# Minibinder variants against cytochrome c

The target is cytochrome c from Pseudomonadota.

Target sequence: MRNLSRPLLVAYALMFSTVSLAQAENPKGWILNAESNEERFQLIQGYLRGFDQPMWEVGERYEKVYEALTRENYKLAGYHWRKIKTTIQNGYLKRPKRQPNADSIFFNGTWKSVKEAFDSADKKKAWKAFEEGKGACMACHRAEGVGYMNDQSLFELK

Starting binder: GFTEEEIENGIIEFAIEELDKQAYLDKKYKNSKYFDFYQFANDDEPHTLEELKEMAIAWLEKQQ

The two are predicted to dock like this:
């Protein structure tokens, strides 16, 4: 349905369109409805967020690591721990400047040692590693100038 | 390298993917007391066009 009628439908939609939360929830729609690439890029610059967006998933998975540890389900803890890595690293595309600190503080030691501790299925090692992982998360936040994000109940889980 | 047209189309395609994820997470977390703060605080410094082009180039390289 991208034939001769699409230009008329787009023009008609633009005449009736108002910016709304429903349209903001459909990025393909408002990006394609823009009148020029210049306008598209300005809209994208205004709406595309950086590293905070993937950190929502990281935060949720961090809670699930904790929950898995309370159930002594070390394989499930390891599963979520691996997904934290993937999610953070995918975020580098939007904010390449986050990679040096994340690699040096989190991935060049701590992430691997935490995974090995979960793989050991040793309760003391796993909980000690969880605390070390928490510290690395918080250290990276401080290094990036967003230490205020450490003041959340997420980092009070014990 | 990529042509300017390829880079500009890459910005659009990459942005559609990332903004779809962004919209999903915003809806999921819309009642968090930190929702508006995180949505705007990290984006108080929007991406520059140069940064969007760099992101598009990196994204296009991953497609190859």
């Amino acid at each position: 349905m991208r034939n001769l009628s699409r230009p008329l439908l787009v023009a008609y939609a633009l005449m009736f369109s108002t910016v709304s939360l429903a349209q903001a929830e459909n990025p393909k729609g408002w990006i394609l409805n823009a009148e020029s690439n210049e306008e598209r890029f300005q809209l994208i610059q205004g709406y595309l967020r950086g590293f905070d967006q993937p950190m929502w998933e990281v935060g949720e998975r961090y809670e699930k690591v904790y929950e898995a540890l309370t159930r002594e389900n070390y394989k499930l803890a390891g599963y979520h721990w691996r997904k934290i890595k993937t999610t953070i690293q995918n975020g580098y595309l939007k904010r390449p400047k986050r990679q040096p600190n994340a690699d040096s503080i989190f991935f060049n030691g701590t992430w691997k040692s935490v995974k090995e501790a979960f793989d050991s299925a040793d309760k003391k090692k796993a909980w000690k590693a969880f605390e070390e992982g928490k510290g690395a998360c918080m250290a990276c936040h401080r290094a990036e100038g967003v230490g205020y994000m450490n003041d959340q109940s997420l980092f009070e889980l014990k | 390298g990529f042509t300017e047209e390829e880079i500009e189309n890459g910005i659009i395609e990459f942005a559609i993917e990332e903004l779809d994820k962004q919209a999903y997470l915003d809806k999921k977390y819309k009642n968090s007391k930190y929702f508006d703060f995180y949505q705007f605080a990290n984006d108080d410094e929007p991406h520059t066009l140069e940064e969007l082009k760099e992101m598009a180039i990196a994204w296009l390289e991953k497609q190859q």

All structures are computed, and every effect on binding is a judgment from a model's assessment of the interface, not a measurement.

## Leu19 to Val, Lys28 to Leu, Ser32 to Thr

The starting binder is the first template, the best design so far, on which mutations are made. In its helix 1, Leu19 packs against target Pro27, Trp30, Tyr47 and Leu48, and Lys28 pairs with target Glu60. Loop residue Ser32 grazes target Trp56. Predicted affinity falls sharply, and no reliable complex emerges. Valine may underfill the hydrophobic patch, though the mutations cannot be separated.

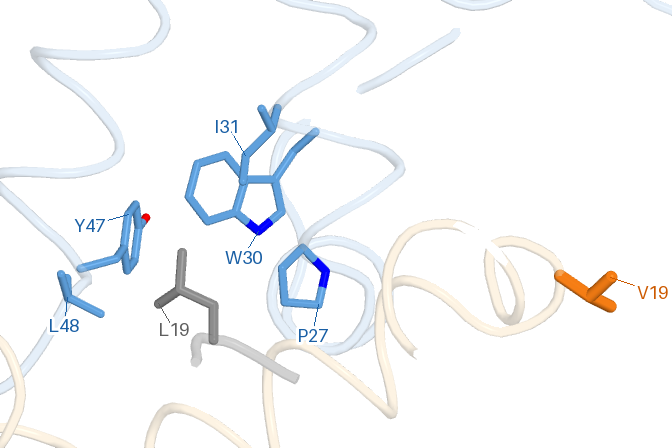
Leu19 to Val, overlaid on the template's pose near target Pro27, Trp30, Tyr47 and Leu48 (old side chain gray, new orange, target blue). Dashes in these pictures mark polar contacts in a single prediction; the description keeps to bonds found in a majority of the models.

## Glu8 to Asn, Gln39 to Leu, Asn42 to Met

Glu8 (helix 1) hydrogen-bonds to target Asn37 and lies against Phe41. Gln39 (helix 2) skims target Arg49 and Asp52, and Asn42 (loop) hydrogen-bonds to that aspartate. The variant ranks level with the template, which stays. Asn8 keeps only the packing, Leu39 makes no lasting contact, and Met42 reaches target Phe51, Glu144 and Val146, possibly offsetting the lost hydrogen bonds.

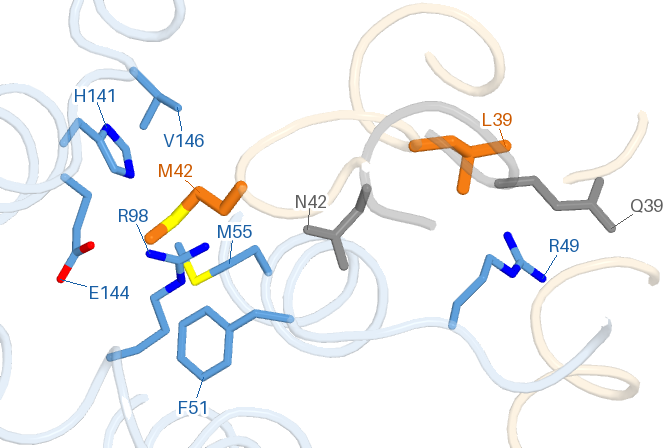
Asn42 to Met and Gln39 to Leu, with target Arg49, Phe51, Glu144 and Val146.

## Tyr38 to Phe, Glu45 to Leu, His47 to Phe

Tyr38 (helix 2) rests on target Trp56 and Met149. In the loop before helix 3, Glu45 brushes target Arg95, while His47 packs on target Leu48 and Arg95 and hydrogen-bonds to Gln45, Lys94 and Arg95. The variant comes out far behind in the prediction, with no dependable pose. Phenylalanine cannot make side-chain hydrogen bonds, which may matter at 47.

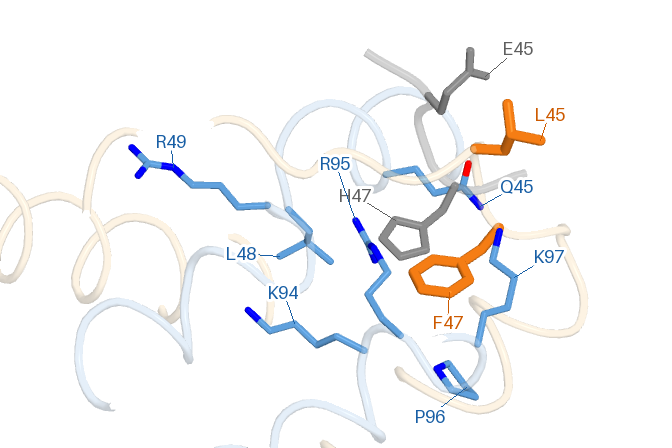
His47 to Phe and Glu45 to Leu, with target Gln45, Leu48, Lys94 and Arg95.

## Ala15 to Ser, Lys21 to Arg, Phe37 to Ala

In helix 1, Ala15 sits against target Ile44 and Lys21 grazes target Gln53. Phe37 (helix 2) contacts target Tyr148. This variant ranks much worse and cannot be placed with confidence. A hydroxyl may suit the isoleucine poorly, or alanine may leave a gap at 37.

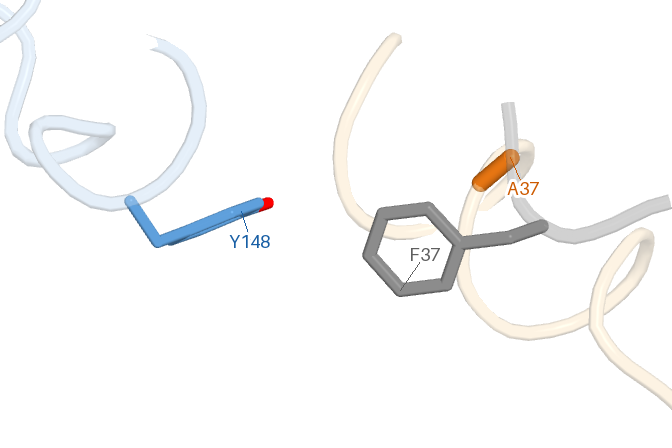
Phe37 to Ala, with target Tyr148.

## Leu19 to Met, Pro46 to Gln, Thr48 to Trp

Leu19 occupies the patch around target Trp30, while loop residues Pro46 and Thr48 only skim target Gln45. Predicted affinity drops steeply, leaving the pose uncertain. Both replacements of Leu19 accompany large losses, suggesting that leucine's shape matters, although removing proline could also loosen the loop.

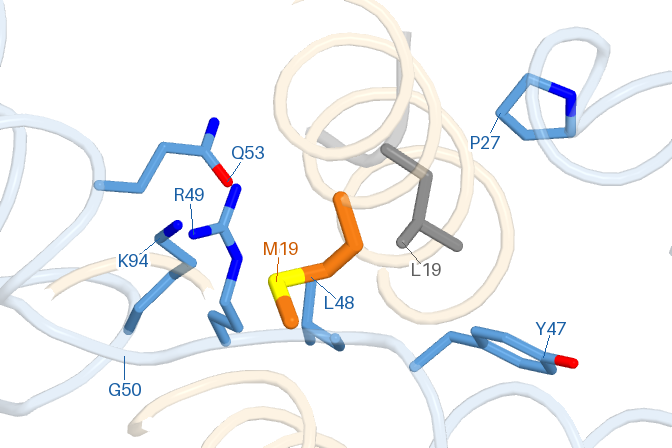
Leu19 to Met, overlaid on the template's pose near target Pro27, Tyr47 and Leu48.

## Tyr34 to Glu, Gln39 to Lys, His47 to Tyr

In helix 2, Tyr34 lightly touches target Gln152, and Gln39 target Arg49 and Asp52. His47 lies against target Leu48 and Arg95. Predicted affinity rises, and this variant becomes the template.

Tyr47 packs on target Gln45, Leu48, Arg49, Lys94 and Arg95, and hydrogen-bonds to the backbones of Arg49 and Lys94. Glu34 meets target Trp56, while Lys39 hardly engages. A ring carrying a polar group plausibly explains the gain, and would fit the poor result with phenylalanine, but no variant isolates it.

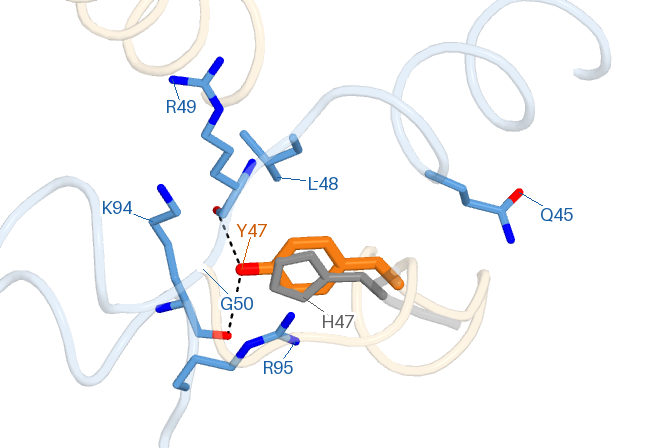
His47 to Tyr, with target Gln45, Leu48, Arg49, Lys94 and Arg95.

## Lys28 to Tyr, Tyr47 to Gln, Leu52 to Tyr

Binder Lys28 pairs with target Glu60, binder Tyr47 spans target Arg49 and Lys94, and Leu52 (helix 3) covers target Ile44 and Gln45. The variant ranks far worse, without a credible complex. Glutamine lacks the ring's packing surface, and tyrosine may crowd position 52.

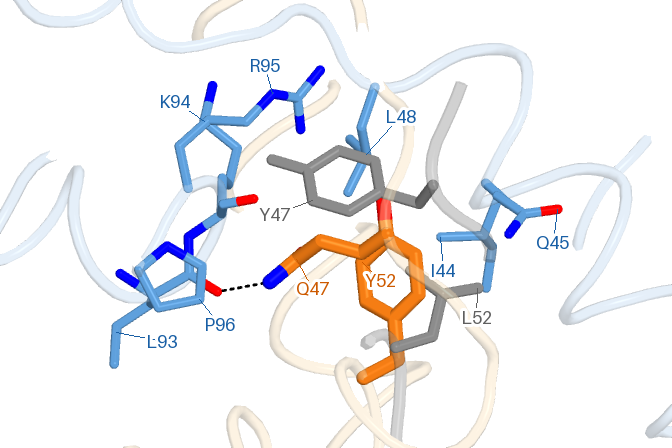
Tyr47 to Gln and Leu52 to Tyr, with target Ile44, Gln45, Leu48 and Lys94.

## Asp20 to Arg, Tyr38 to Gln, Lys39 to Tyr

Asp20 (helix 1) grazes target Pro27 and Lys28. Tyr38 now contacts target Arg49, Gln53 and Trp56, and Lys39 skims that arginine. Predicted affinity is essentially unchanged, so the template stands. Tyr39 reaches target Trp56, Gly59 and Leu154, perhaps substituting for the ring lost at 38, whose backbone bonds to target Gln152. Arg20 gains packing but approaches the like-charged target Lys28.

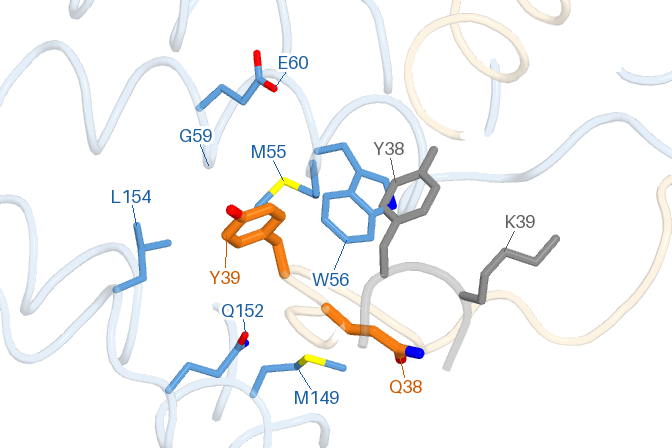
Lys39 to Tyr and Tyr38 to Gln, with target Trp56, Gly59, Gln152 and Leu154.

## Glu8 to Ala, Lys28 to Phe, Tyr29 to Arg

In helix 1, Glu8 bonds to target Asn37, Lys28 and Tyr29 both bond to target Glu60, and Tyr29 also packs on target Trp56. The variant comes out behind in the prediction. These polar links vanish, although Phe28 and Arg29 both contact the tryptophan. Arg29 also lies near target Arg49, so repulsion may contribute.

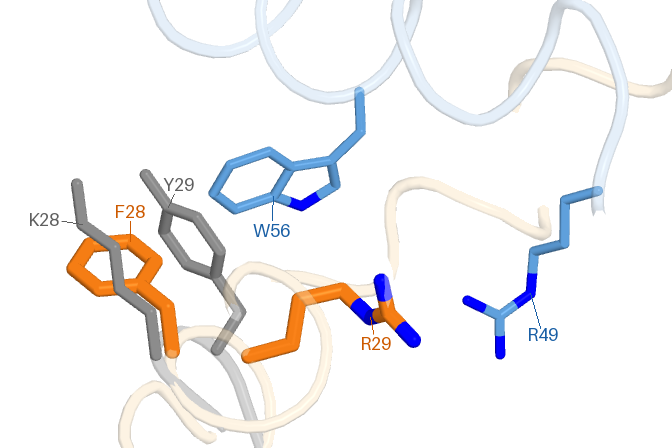
Tyr29 to Arg and Lys28 to Phe, with target Arg49 and Trp56.

## Ile12 to Leu, Glu34 to Trp, Asp44 to Met

Ile12 (helix 1) touches target Arg40 and Phe41, and Glu34 touches target Trp56. Asp44 (loop) forms a salt bridge with target Arg95 and a hydrogen bond to the Phe51 backbone. Predicted affinity falls. Leu12 and Trp34 keep their partners, with Trp34 adding target Gln152, but Met44 has no stable contact. Its lost polar links may contribute, as may reduced packing by binder Phe14, Leu19 and Gln22.

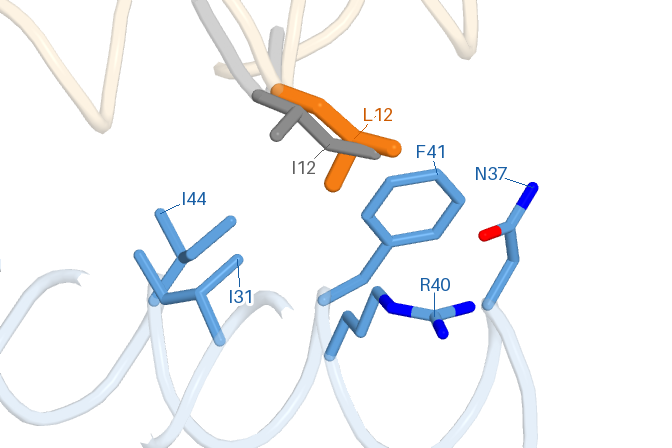
Ile12 to Leu, with target Arg40 and Phe41.

## Glu8 to Phe, Tyr47 to Asp, Glu51 to Tyr

Glu8 contacts target Asn37 and Phe41, binder Tyr47 covers target Leu48 and Lys94, and Glu51 (helix 3) brushes target Arg95. The variant ranks much worse and yields no trustworthy pose. Despite the basic residues nearby, aspartate is probably too short to replace the ring.

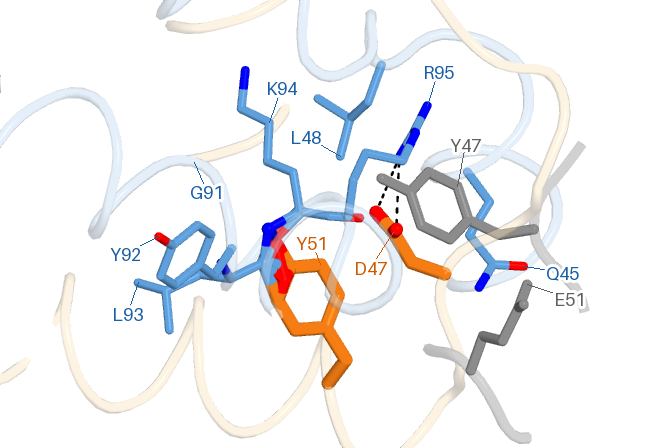
Tyr47 to Asp and Glu51 to Tyr, with target Leu48, Lys94 and Arg95.

## Ile11 to Val, Glu51 to Asp, Lys62 to Glu

Ile11 (helix 1) packs on target Phe41. In helix 3, Glu51 grazes target Arg95, and Lys62 bonds to target Asn90 and rests on Leu93. The prediction is about even, and the template is retained. Val11 and Glu62 preserve their packing, which may suffice. Asp51 is disengaged, and both the Asn90 bond and the salt bridge from binder Asp44 disappear without evident net cost.

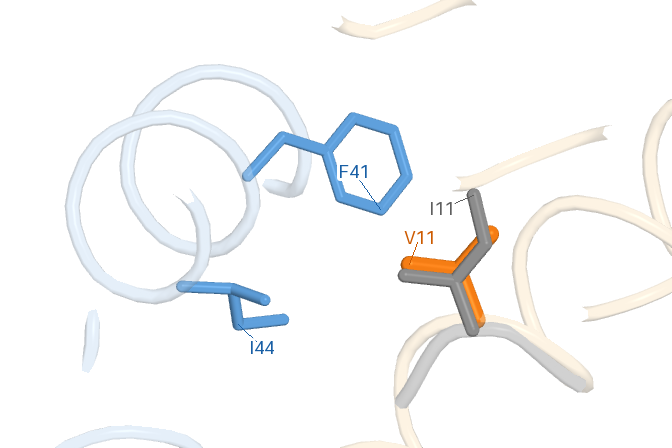
Ile11 to Val, with target Phe41 and Ile44.

## Glu18 to Ala, Glu34 to Arg, Leu49 to Val

Glu18 (helix 1) packs on target Leu48 and forms a salt bridge with Lys94. Glu34 contacts target Trp56, and Leu49 (helix 3) target Phe41. Predicted affinity falls greatly, with no convincing pose. Alanine cannot pair with the lysine, and Arg34 might be repelled by target Arg49.

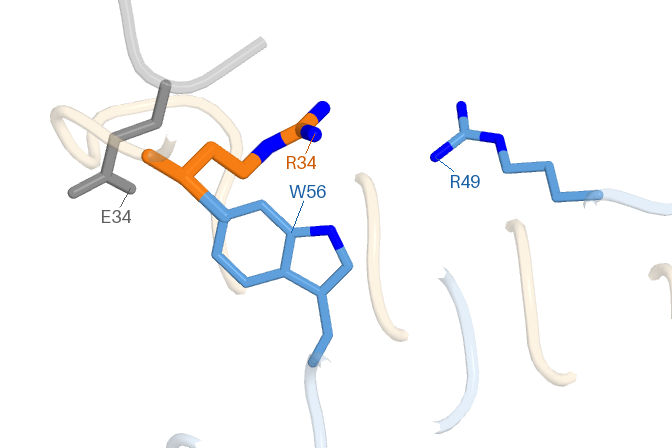
Glu34 to Arg, with target Arg49 and Trp56.

## Gln22 to Ile, Tyr38 to Ile, Asp43 to Tyr

Gln22 (helix 1) hydrogen-bonds to the backbones of target Tyr47 and Arg49. Tyr38 contacts target Arg49, Gln53 and Trp56, and Asp43 (loop) pairs with target Arg98. This variant ranks worse. Ile22 keeps only target Arg49 packing, Ile38 only target Trp56, and Tyr43 just skims target Asp52. The combined loss of polar links is a likely cause.

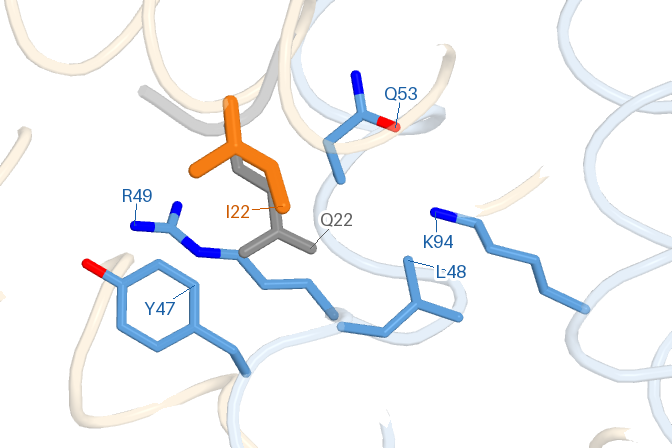
Gln22 to Ile, with target Tyr47, Leu48, Arg49 and Gln53.

## Phe35 to Tyr, Phe37 to Leu, Glu45 to Lys

In helix 2, Phe35 has no lasting target contact, and Phe37 now touches target Met149. The Glu45 backbone bonds to target Arg95. The variant comes out ahead in the prediction and becomes the template.

Tyr35 packs on target Trp56, Leu37 leaves the interface, and Lys45 keeps the backbone bond. The new aromatic contact may help, though its share is untested. The salt bridge from binder Lys28 is lost, so it appears dispensable.

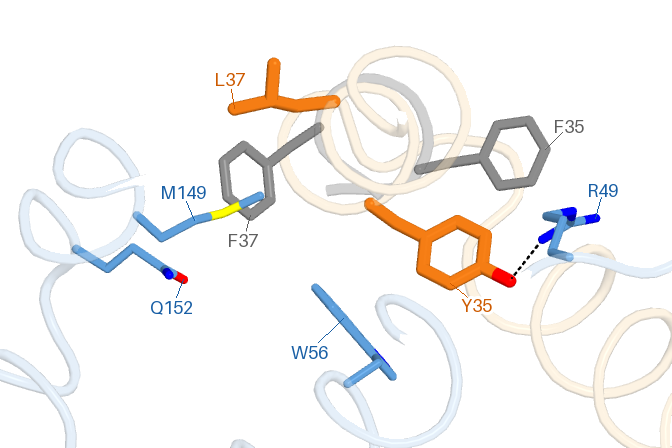
Phe35 to Tyr and Phe37 to Leu, with target Trp56 and Met149.

## Ala15 to Met, Leu49 to Thr, Met55 to Tyr

Ala15 faces target Ile44, Leu49 faces target Phe41, and Met55 (helix 3) lies among target Leu48, Leu93 and Lys94. Predicted affinity falls steeply, and the pose is unresolved. Larger side chains may overfill 15 and 55, while threonine offers less hydrophobic surface at 49.

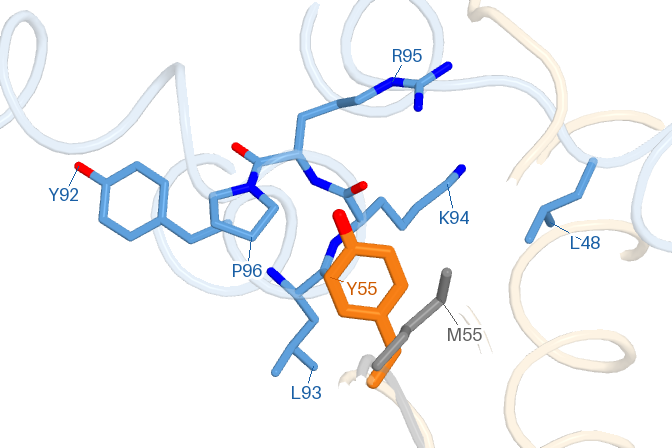
Met55 to Tyr, overlaid on the template's pose near target Leu48, Leu93 and Lys94.

## Glu18 to Arg, Glu34 to Gln, Tyr35 to Phe

Glu18 pairs with target Lys94, while Glu34 and Tyr35 both touch target Trp56. The variant finishes far behind in the prediction, with no reliable placement. Arginine could turn the attraction at 18 into repulsion, consistent with the loss seen when alanine removes that charge.

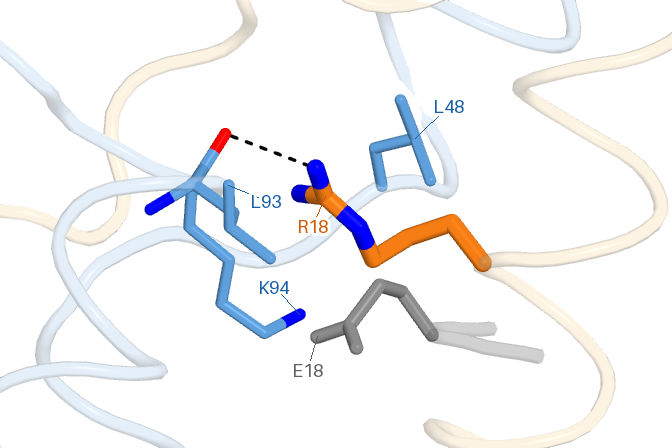
Glu18 to Arg, with target Leu48, Leu93 and Lys94.

## The resulting design and the target's preferences

The best design carries Tyr34 to Glu, Phe35 to Tyr, Phe37 to Leu, Gln39 to Lys, Glu45 to Lys and His47 to Tyr. It ranks better than the start, with a confidently predicted interface.

Final binder: GFTEEEIENGIIEFAIEELDKQAYLDKKYKNSKEYDLYKFANDDKPYTLEELKEMAIAWLEKQQ

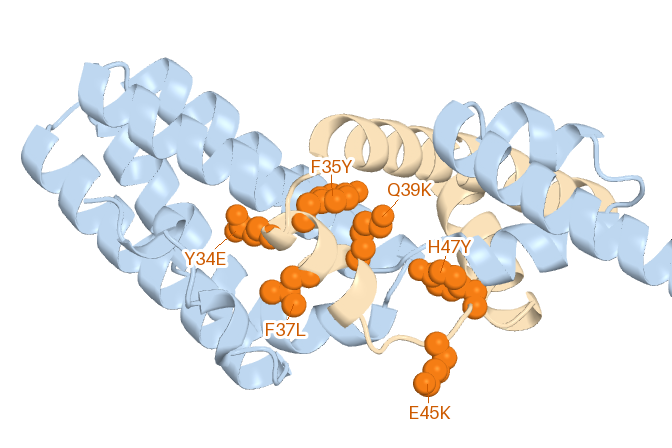
The final complex, with the target pale blue, the binder pale orange and mutated side chains as orange spheres.

Because mutations always come in threes, preferences at single positions are inferences. The predictions favor well-fitted hydrophobic residues: binder Leu19 against target Trp30 and its neighbors, small Ala15 and Leu52 against target Ile44, Leu49 against target Phe41, and Met55 beside target Leu93. They favor tyrosine at binder position 47, combining packing with bonds to the target backbone, and aromatic residues around target Trp56, at binder positions 29, 35 and 38. Binder Glu18 supplies a negative charge for target Lys94, and Gln22 supplies further bonds to the target backbone.

Binder positions 11, 39, 42 and 62 appear more tolerant. The predictions argue against resizing the fitted hydrophobic residues, removing the ring or its polar group at 47, and placing arginine at 18, 29 or 34, near the target's own positive charges.